A binder for this site on the Gp6-like head-tail connector protein from Moraxellaceae had to solve two chemical problems at once. The mostly helical surface offered nonpolar side chains to bury, but set among them were charged and polar groups, which are costly to cover without a partner.

Target sequence: MSISLAEAKQHLRLQEDSGEEDAYIEMLIKTALRAVKDYIDRPFTDDVCKDDEDETKLAPPLRYAALLILGDLYENREAQQTMTLNINITCQNLMNPYRKWGV

Starting binder, a 90-residue minibinder: HNHNRRKLSEEEIEELAREAADAVIENENDPERLKREIREILGVSAKEAEEAADDALFLLNFVRQYTSDEEKIREKLIEFLAEIIEVFQQ

The predicted pose of the binder on its target:
Amino acid sequence: MSISLAEAKQHLRLQEDSGEEDAYIEMLIKTALRAVKDYIDRPFTDDVCKDDEDETKLAPPLRYAALLILGDLYENREAQQTMTLNINITCQNLMNPYRKWGV
Amino acid sequence: HNHNRRKLSEEEIEELAREAADAVIENENDPERLKREIREILGVSAKEAEEAADDALFLLNFVRQYTSDEEKIREKLIEFLAEIIEVFQQ
């Protein structure tokens, strides 16, 4: 697994003393990771996707892209827009080096 | 032992995921109707339906930014919704 609940809460700047949103945040983690996987069009088990120093983790750019998507999902759950242009461009720049050719 | 609990088969999950994915696509511009349809299709709580609908709409909008292949989009939604249905069974 590439993103823990604690790591997600730290990124969202949430207090870890409340478990009220834990199930929701775990669903958002799955959604964010799915979005990254779909964009790069390759399995996370490919060696290129793994952290050089810890093969049980996603490469830092992919992990951070997922965290950015997660943050957008969390902050925009009540908003009219689900994604901002700046976050999309930053996420794409993080993910593009891992993207499979032809897409 | 959990003698009173029944889980959906893989075939049943796939069928519901297909119906839910079609509902997401048909209602992508009407989130309130989508939430009601997801609740009805999946037989889950209103809160669970809202969460699934919101995330499915996000994923749909995200995937549309880099493909217009409707069959591929539908397949990605089906895979996501099947995963969500399995989560709701826990």
């Amino acid at each position: 697994m590439s993103i823990s609940l604690a790591e997600a809460k730290q990124h969202l700047r949430l207090q870890e003393d409340s478990g009220e949103e834990d199930a929701y945040i775990e669903m958002l983690i799955k959604t964010a990771l799915r979005a990254v996987k779909d964009y790069i069009d390759r399995p996370f088990t490919d060696d290129v996707c793994k952290d050089d120093e810890d093969e049980t983790k996603l490469a830092p750019p992919l992990r951070y892209a997922a965290l950015l998507i997660l943050g957008d999902l969390y902050e925009n759950r009540e908003a009219q827009q689900t994604m901002t242009l700046n976050i999309n461009i930053t996420c794409q720049n993080l993910m593009n080096p891992y993207r499979k050719w032809g897409v | 032992h959990n003698h009173n609990r029944r889980k959906l088969s893989e075939e049943e999950i796939e069928e519901l995921a297909r119906e839910a994915a079609d509902a997401v696509i048909e209602n992508e511009n009407d989130p309130e109707r989508l939430k009601r349809e997801i609740r009805e299709i999946l037989g889950v709580s209103a809160k669970e339906a809202e969460e699934a609908a919101d995330d499915a709409l996000f994923l749909l909008n995200f995937v549309r930014q880099y493909t217009s292949d409707e069959e591929k989009i539908r397949e990605k939604l089906i895979e996501f919704l099947a995963e969500i249905i399995e989560v709701f069974q826990q």

All structures and binding outcomes here were predicted computationally, and none was measured.

At the start, binder helix 3 lay along the target from Y24 to Y39 and also reached I69 and L73. Helix 4 covered target M27 and formed salt bridges with R34 and D38. Below, mutations always belong to the binder, and the residues they contacted belong to the target.

## Variant 1: positions 63 and 80

V63L enlarged a valine that grazed target D38, and F80Y added a hydroxyl to a ring resting on T31 and R34. Predicted binding was reduced relative to the start. No reliable pose emerged, so contacts could not explain the loss.

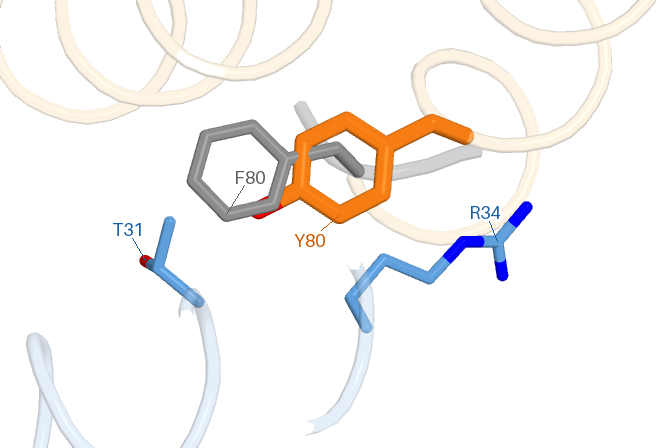
F80Y beside target T31 and R34, with the old side chain gray, the new one orange and target residues blue. In every panel, a dashed line is a polar contact in that particular model; the text counts only contacts that most of the models share.

## Variant 2: positions 80 and 83

F80Y, again by target T31 and R34, was paired with E83D, which shortened an acid bridging to R34. Predicted affinity was lower, and the pose was uncertain. Aspartate has less reach than glutamate, but its role could not be isolated.

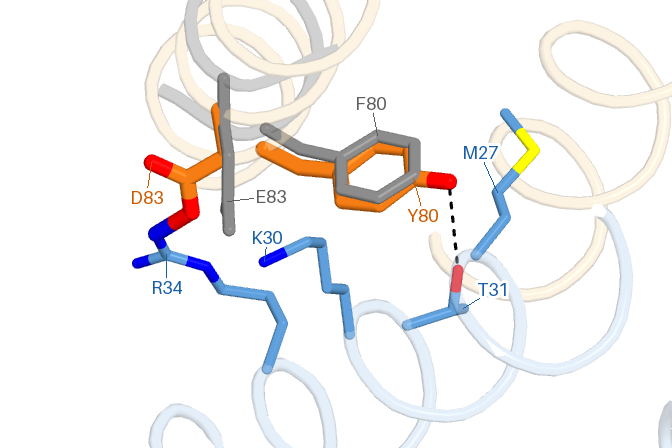
F80Y and E83D with target M27, K30, T31 and R34.

## Variant 3: positions 25, 59, 83 and 84

I25L lay away from the interface, L59A trimmed a leucine on target R34 and A35, E83D shortened a partner of R34, and I84P replaced a contact with M27. The set was predicted to be damaging, with no dependable pose. Proline may have disrupted helix 4, since it lacks a backbone NH.

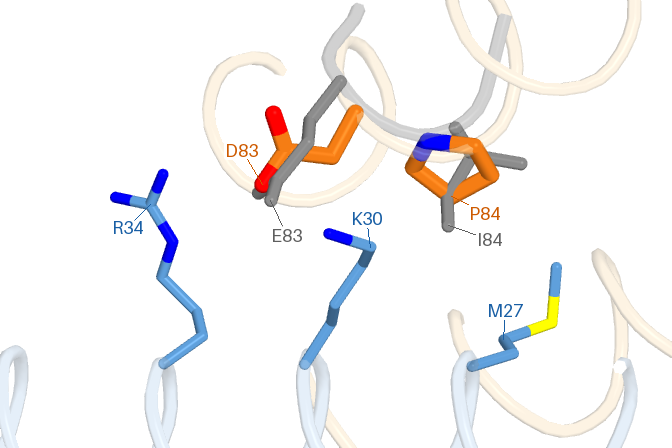
E83D and I84P laid onto the earlier pose, near target M27, K30 and R34.

## Variant 4: positions 58, 66, 76 and 88

F58M replaced a ring on target T31, I69 and L73, and Y66W enlarged one on Y39. K76G removed the lysine paired with D38, while F88K put a charge by M27. This was computed to be unfavorable. The binder could not be placed with confidence, perhaps because packing and a salt bridge were disturbed together.

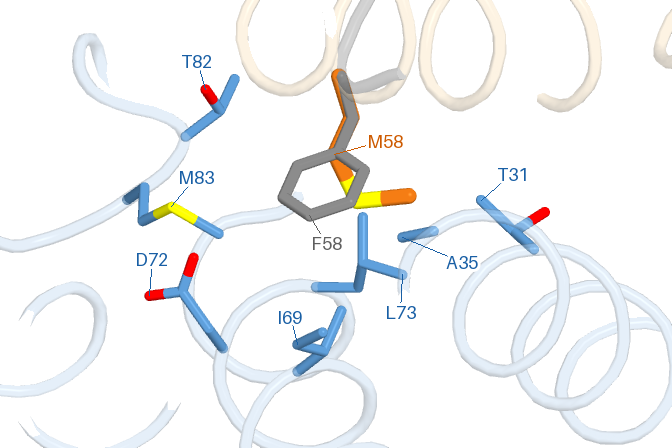
F58M laid onto the earlier pose, near target T31, I69 and L73.

## Variant 5: positions 55 and 62

D55W replaced an aspartate that touched target M27 and hydrogen-bonded to T31. F62L shrank a ring lying on A35, Y39 and I69. Predicted binding was reduced, and no clear pose formed. Tryptophan may have been too bulky, or leucine too small.

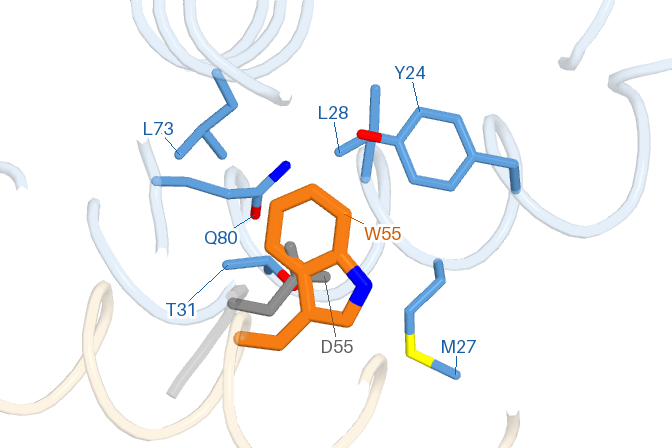
D55W among target M27, L28, T31 and L73.

## Variant 6: positions 59 and 61

L59E made the contact with target R34 and A35 acidic, and N61Y changed a residue with no stable partner. The pair lowered predicted affinity and left the pose unresolved. Glutamate might have complemented R34, but it might equally have been repelled by nearby D38.

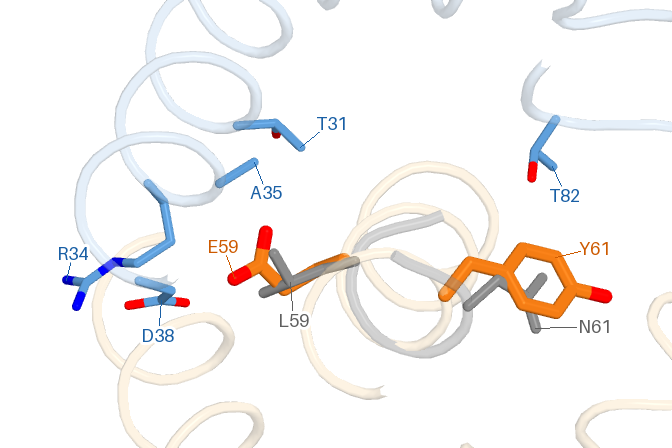
N61Y and L59E laid onto the earlier pose, near target R34, A35, D38 and T82.

## Variant 7: positions 51, 79, 80 and 87

E51L changed a contact with target Y24 and M27, and E79Q neutralized a partner of R34. F80Q removed the ring on T31 and R34, and V87E placed an acid by K30. The combination was predicted to be damaging. Without a trustworthy pose, the cause remained open.

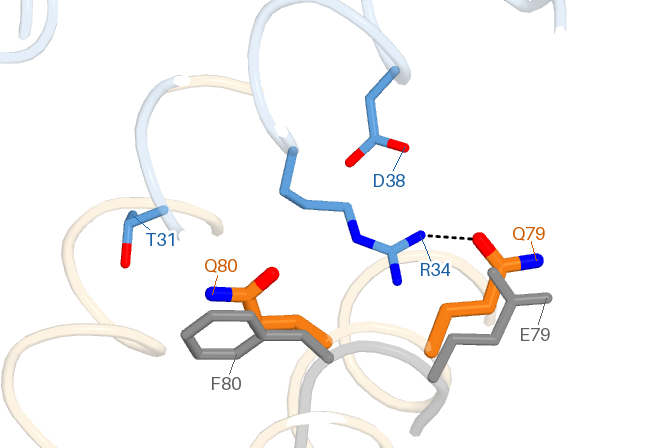
F80Q and E79Q with target T31, R34 and D38.

## Variant 8: positions 55 and 80

D55L replaced the aspartate on target M27 and T31, giving up its hydrogen bond, and F80Y modified the ring on T31 and R34. Predicted binding was greatly improved, and this became the best design so far.

Binder L55 packed against target M27, L28, T31 and L73, while Y80 kept the ring's contacts and hydrogen-bonded to T31. Binder K72 also gained a salt bridge to target D41, though binder F58 lost I69. Plausibly, leucine relieved the burial of a charge while tyrosine took over as the partner of T31. F80Y had appeared in two losing variants, but D55L was never tested alone, so the credit belonged to the pair.

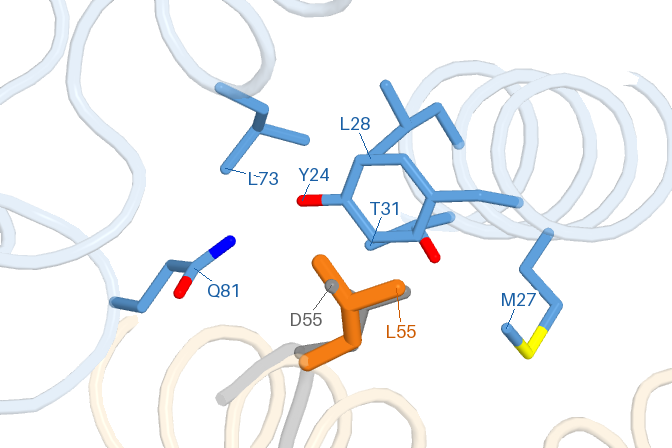
D55L among target M27, L28, T31 and L73.

## Variant 9: positions 51, 59, 66 and 83

E51D shortened a contact with target Y24, and L59Y enlarged one with R34 and A35. Y66F removed a hydroxyl by Y39, and E83W replaced an acid paired with R34. Predicted affinity fell far below that of variant 8.

Binder Y59 hydrogen-bonded to target R34 and D38, but W83 offered R34 only packing. Binder L55 lost target T31, and F62 lost Y39. The new hydrogen bonds apparently did not repay the lost salt bridge and packing.

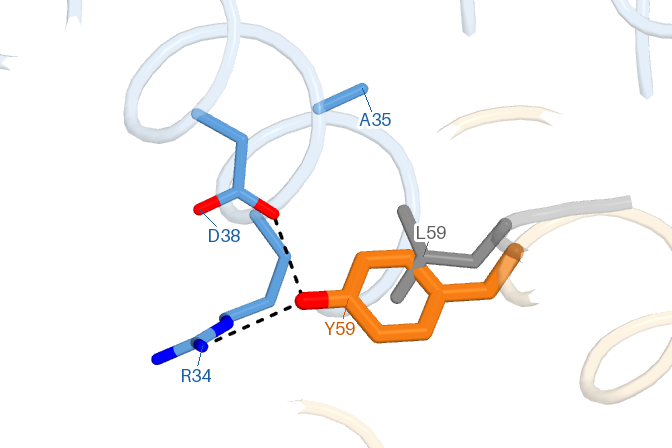
L59Y with target R34, A35 and D38.

## Variant 10: positions 54, 66, 79 and 84

D54V changed a residue skirting target Q81 and T82, and Y66F altered the ring on Y39. E79D and I84A shortened the partners of R34 and M27, respectively. Together they were computed to be unfavorable.

All three partnerships survived, and binder V54 reached target Q80, though V87 lost E26. Alanine may have covered M27 less fully, but the contacts gave no clear explanation.

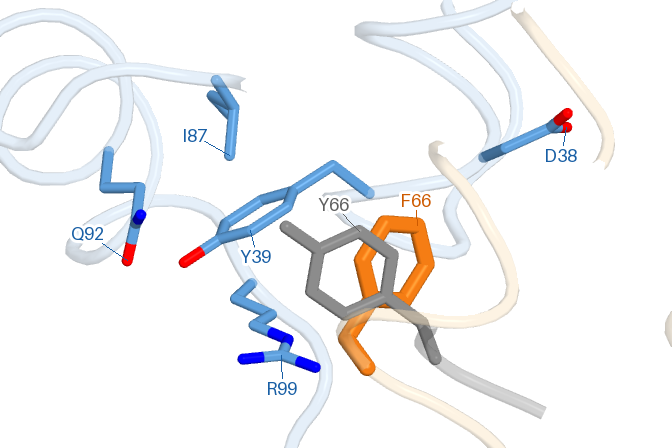
Y66F near target D38, Y39 and I87.

## Variant 11: positions 55, 65, 76 and 79

L55M replaced the leucine on target M27, L28, T31 and L73, and Q65I changed a residue without steady contacts. K76L and E79Y removed the charges paired with D38 and R34. Predicted binding was sharply reduced, with no credible pose. Losing salt bridges to both residues was one plausible cause.

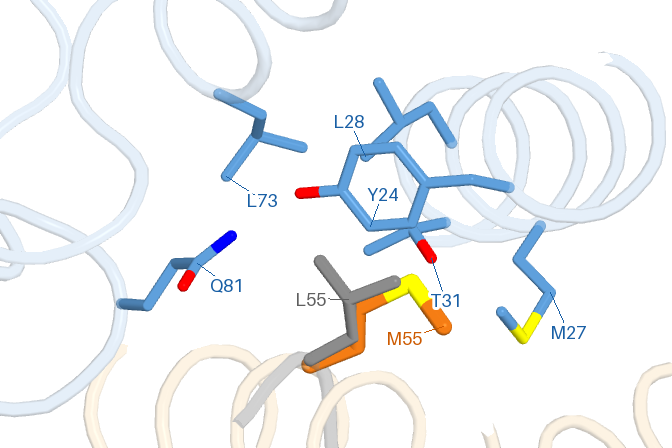
L55M laid onto the earlier pose, near target M27, L28, T31 and L73.

## Variant 12: positions 79 and 83

E79L and E83R replaced both glutamates that bridged to target R34. Predicted affinity was much lower, and the binder found no definite placement. R34 had probably lost its countercharges and acquired a repelling neighbor.

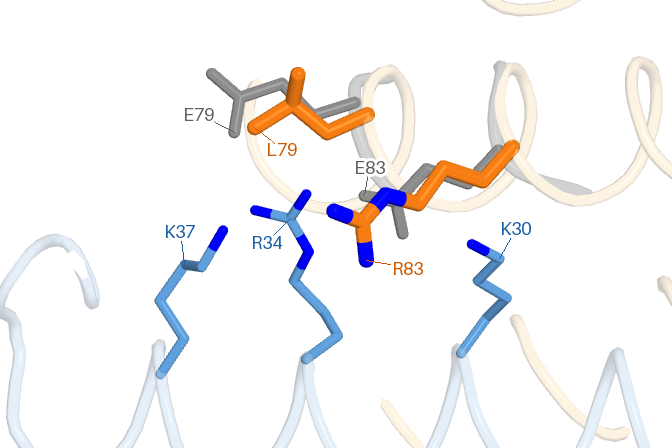
E83R and E79L laid onto the earlier pose, near target K30, R34 and K37.

## Variant 13: positions 51, 54, 55 and 66

E51V changed the contact with target Y24, and D54P a marginal one with Q81 and T82. L55I reshaped the residue on M27, L28, T31 and L73, and Y66W enlarged the ring on Y39. The set was predicted to be severely damaging, and its pose was unreliable. A proline and two beta-branched residues could have destabilized helix 3.

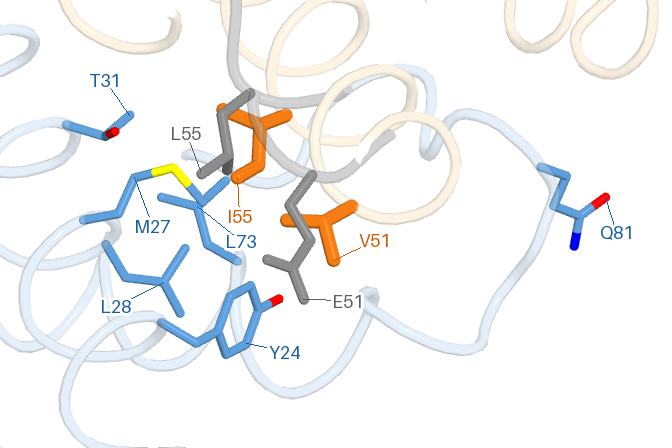
L55I and E51V with target Y24, M27, L28 and L73.

## Variant 14: positions 9, 39, 66 and 88

S9T, in a loop, and R39S, in helix 2, changed binder residues with no lasting target contact. Y66L and F88L replaced rings on target Y39 and M27, respectively. Predicted binding was improved, and all four mutations were carried into the new best design so far.

Binder L66 packed on target D38 and Y39, and L88 retained M27. Elsewhere, binder E51 formed a salt bridge with target R77, L57 met Q81, and F58 met M83. Smaller side chains may have let the helices settle more closely, although no mutation was isolated.

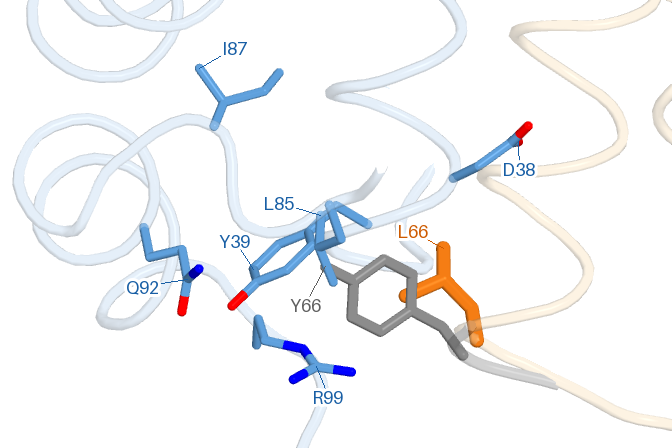
Y66L near target D38, Y39 and L85.

## Variant 15: positions 51, 54, 59 and 80

E51W replaced the acid that touched target Y24 and M27 and paired with R77. D54N neutralized a residue near Q80 and Q81, L59R put a charge on R34 and A35, and Y80F removed the hydroxyl bonded to T31. Predicted affinity was lower than for variant 14.

Binder N54 hydrogen-bonded to target Q81, and R59 bridged to D38 but sat close to the like-charged R34. That repulsion, with the lost bonds to R77 and T31, probably outweighed the gains.

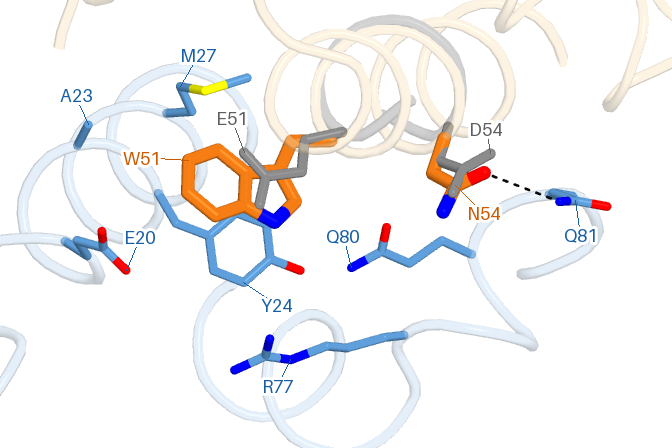
E51W and D54N with target Y24, M27, R77 and Q81.

## Variant 16: positions 57 and 59

L57M altered the contact with target Q81, and L59I the contact with R34 and A35. Predicted binding was essentially unchanged, so variant 14 was retained.

Binder M57 only brushed target Q81, while I59 packed on T31 and R34. Similar size and nonpolar character likely explained why the pair was tolerated.

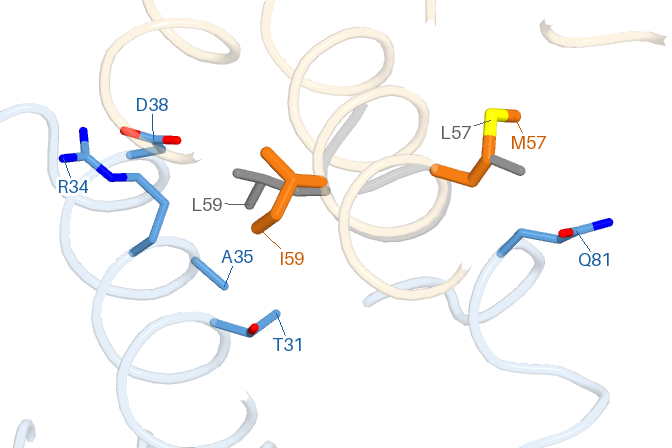
L59I and L57M with target T31, R34, A35 and Q81.

## Variant 17: positions 51, 59, 80 and 83

E51L removed the charge paired with target R77, and L59Q made the contact with R34 and A35 polar. Y80Q replaced the ring on T31 and R34, and E83D shortened a partner of R34. This was computed to be unfavorable.

Binder Q59 and Q80 hydrogen-bonded to target D38 and T31, respectively, and D83 kept its salt bridge. However, both glutamines lacked their predecessors' packing, the R77 bridge was gone, and binder E79 approached the like-charged D38. Hydrogen bonds seemed a poor substitute for buried surface.

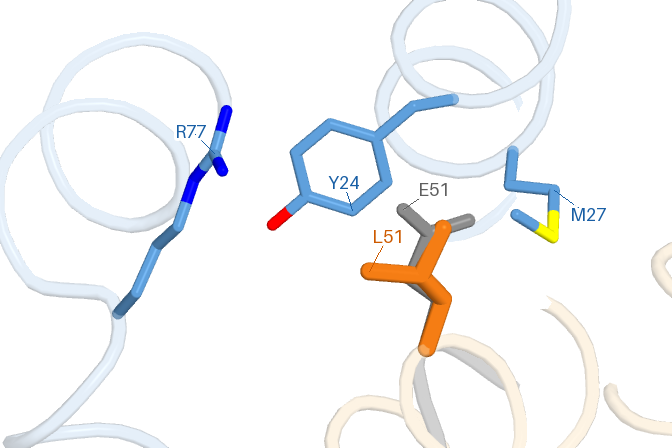
E51L with target Y24, M27 and R77.

## Variant 18: positions 55, 57, 61 and 66

L55G removed the side chain on target M27, L28, T31 and L73. L57F enlarged the contact with Q81, N61G changed a residue grazing Q81 and M83, and L66I reshaped the contact with D38 and Y39. Predicted binding was greatly reduced.

Binder G55, F57 and G61 hardly reached the target, and I66 kept only Y39. The nonpolar patch was probably left unfilled, and two glycines may have loosened helix 3.

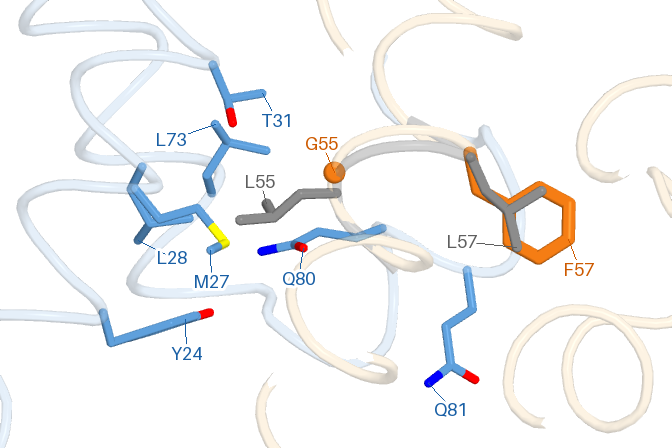
L55G and L57F with target M27, L28, L73 and Q81.

## Variant 19: positions 55, 59, 80 and 84

L55F enlarged the residue on target M27, L28, T31 and L73, and L59I reshaped the one on R34 and A35. Y80H replaced the tyrosine bonded to T31, and I84S made a contact with M27 polar. Predicted affinity was far lower.

The binder shifted. Its F55 reached only target M27 and T31, its H80 hydrogen-bonded to D38 instead of T31, and its E51 left Y24 and M27. Since L59I had been tolerated in variant 16, the other mutations were likelier causes.

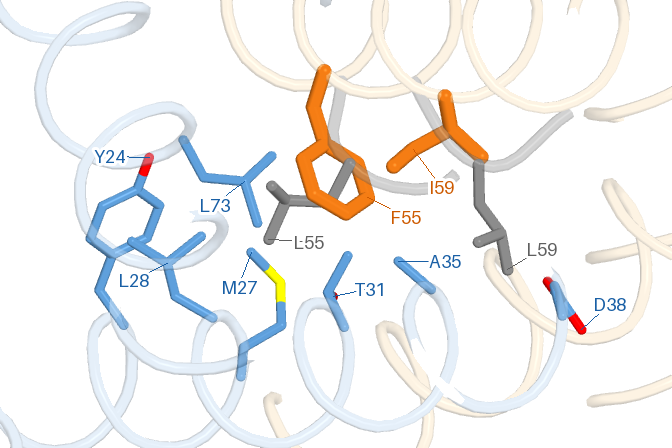
L55F and L59I with target M27, L28, T31, A35 and L73.

## What the target wanted

Variant 14 was the best overall, carrying S9T, R39S, D55L, Y66L, F80Y and F88L. Its interface was modelled with confidence, and its predicted binding was greatly improved over the start.

Final binder: HNHNRRKLTEEEIEELAREAADAVIENENDPERLKREISEILGVSAKEAEEAADLALFLLNFVRQLTSDEEKIREKLIEYLAEIIEVLQQ

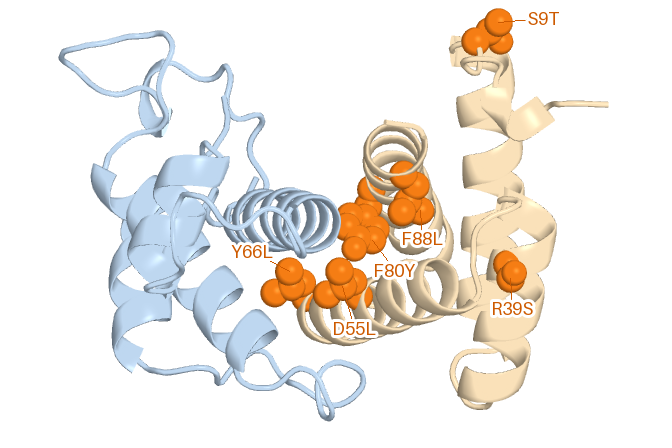
The final complex, with the target pale blue, the binder pale orange and side chains that differ from the start as orange spheres.

The predictions favored a nonpolar center. Binder L55 filled the patch formed by target M27, L28, T31 and L73, supported by the rings of F58 and F62 and by leucine or isoleucine at 59. Binder Y80 supplied both packing and a hydrogen bond to target T31. Leucine served at 66, against target Y39, and at 88, where it joined binder I84 and V87 over target M27.

Around that center, the predictions favored complementary charges: binder E79 and E83 for target R34, K76 for D38, and E51 for R77. They disfavored variants that removed those charges, put a positive charge beside R34, traded central packing for polar contacts, or introduced proline or glycine into the interface helices. Because mutations always came in groups, these preferences remained inferences from combinations.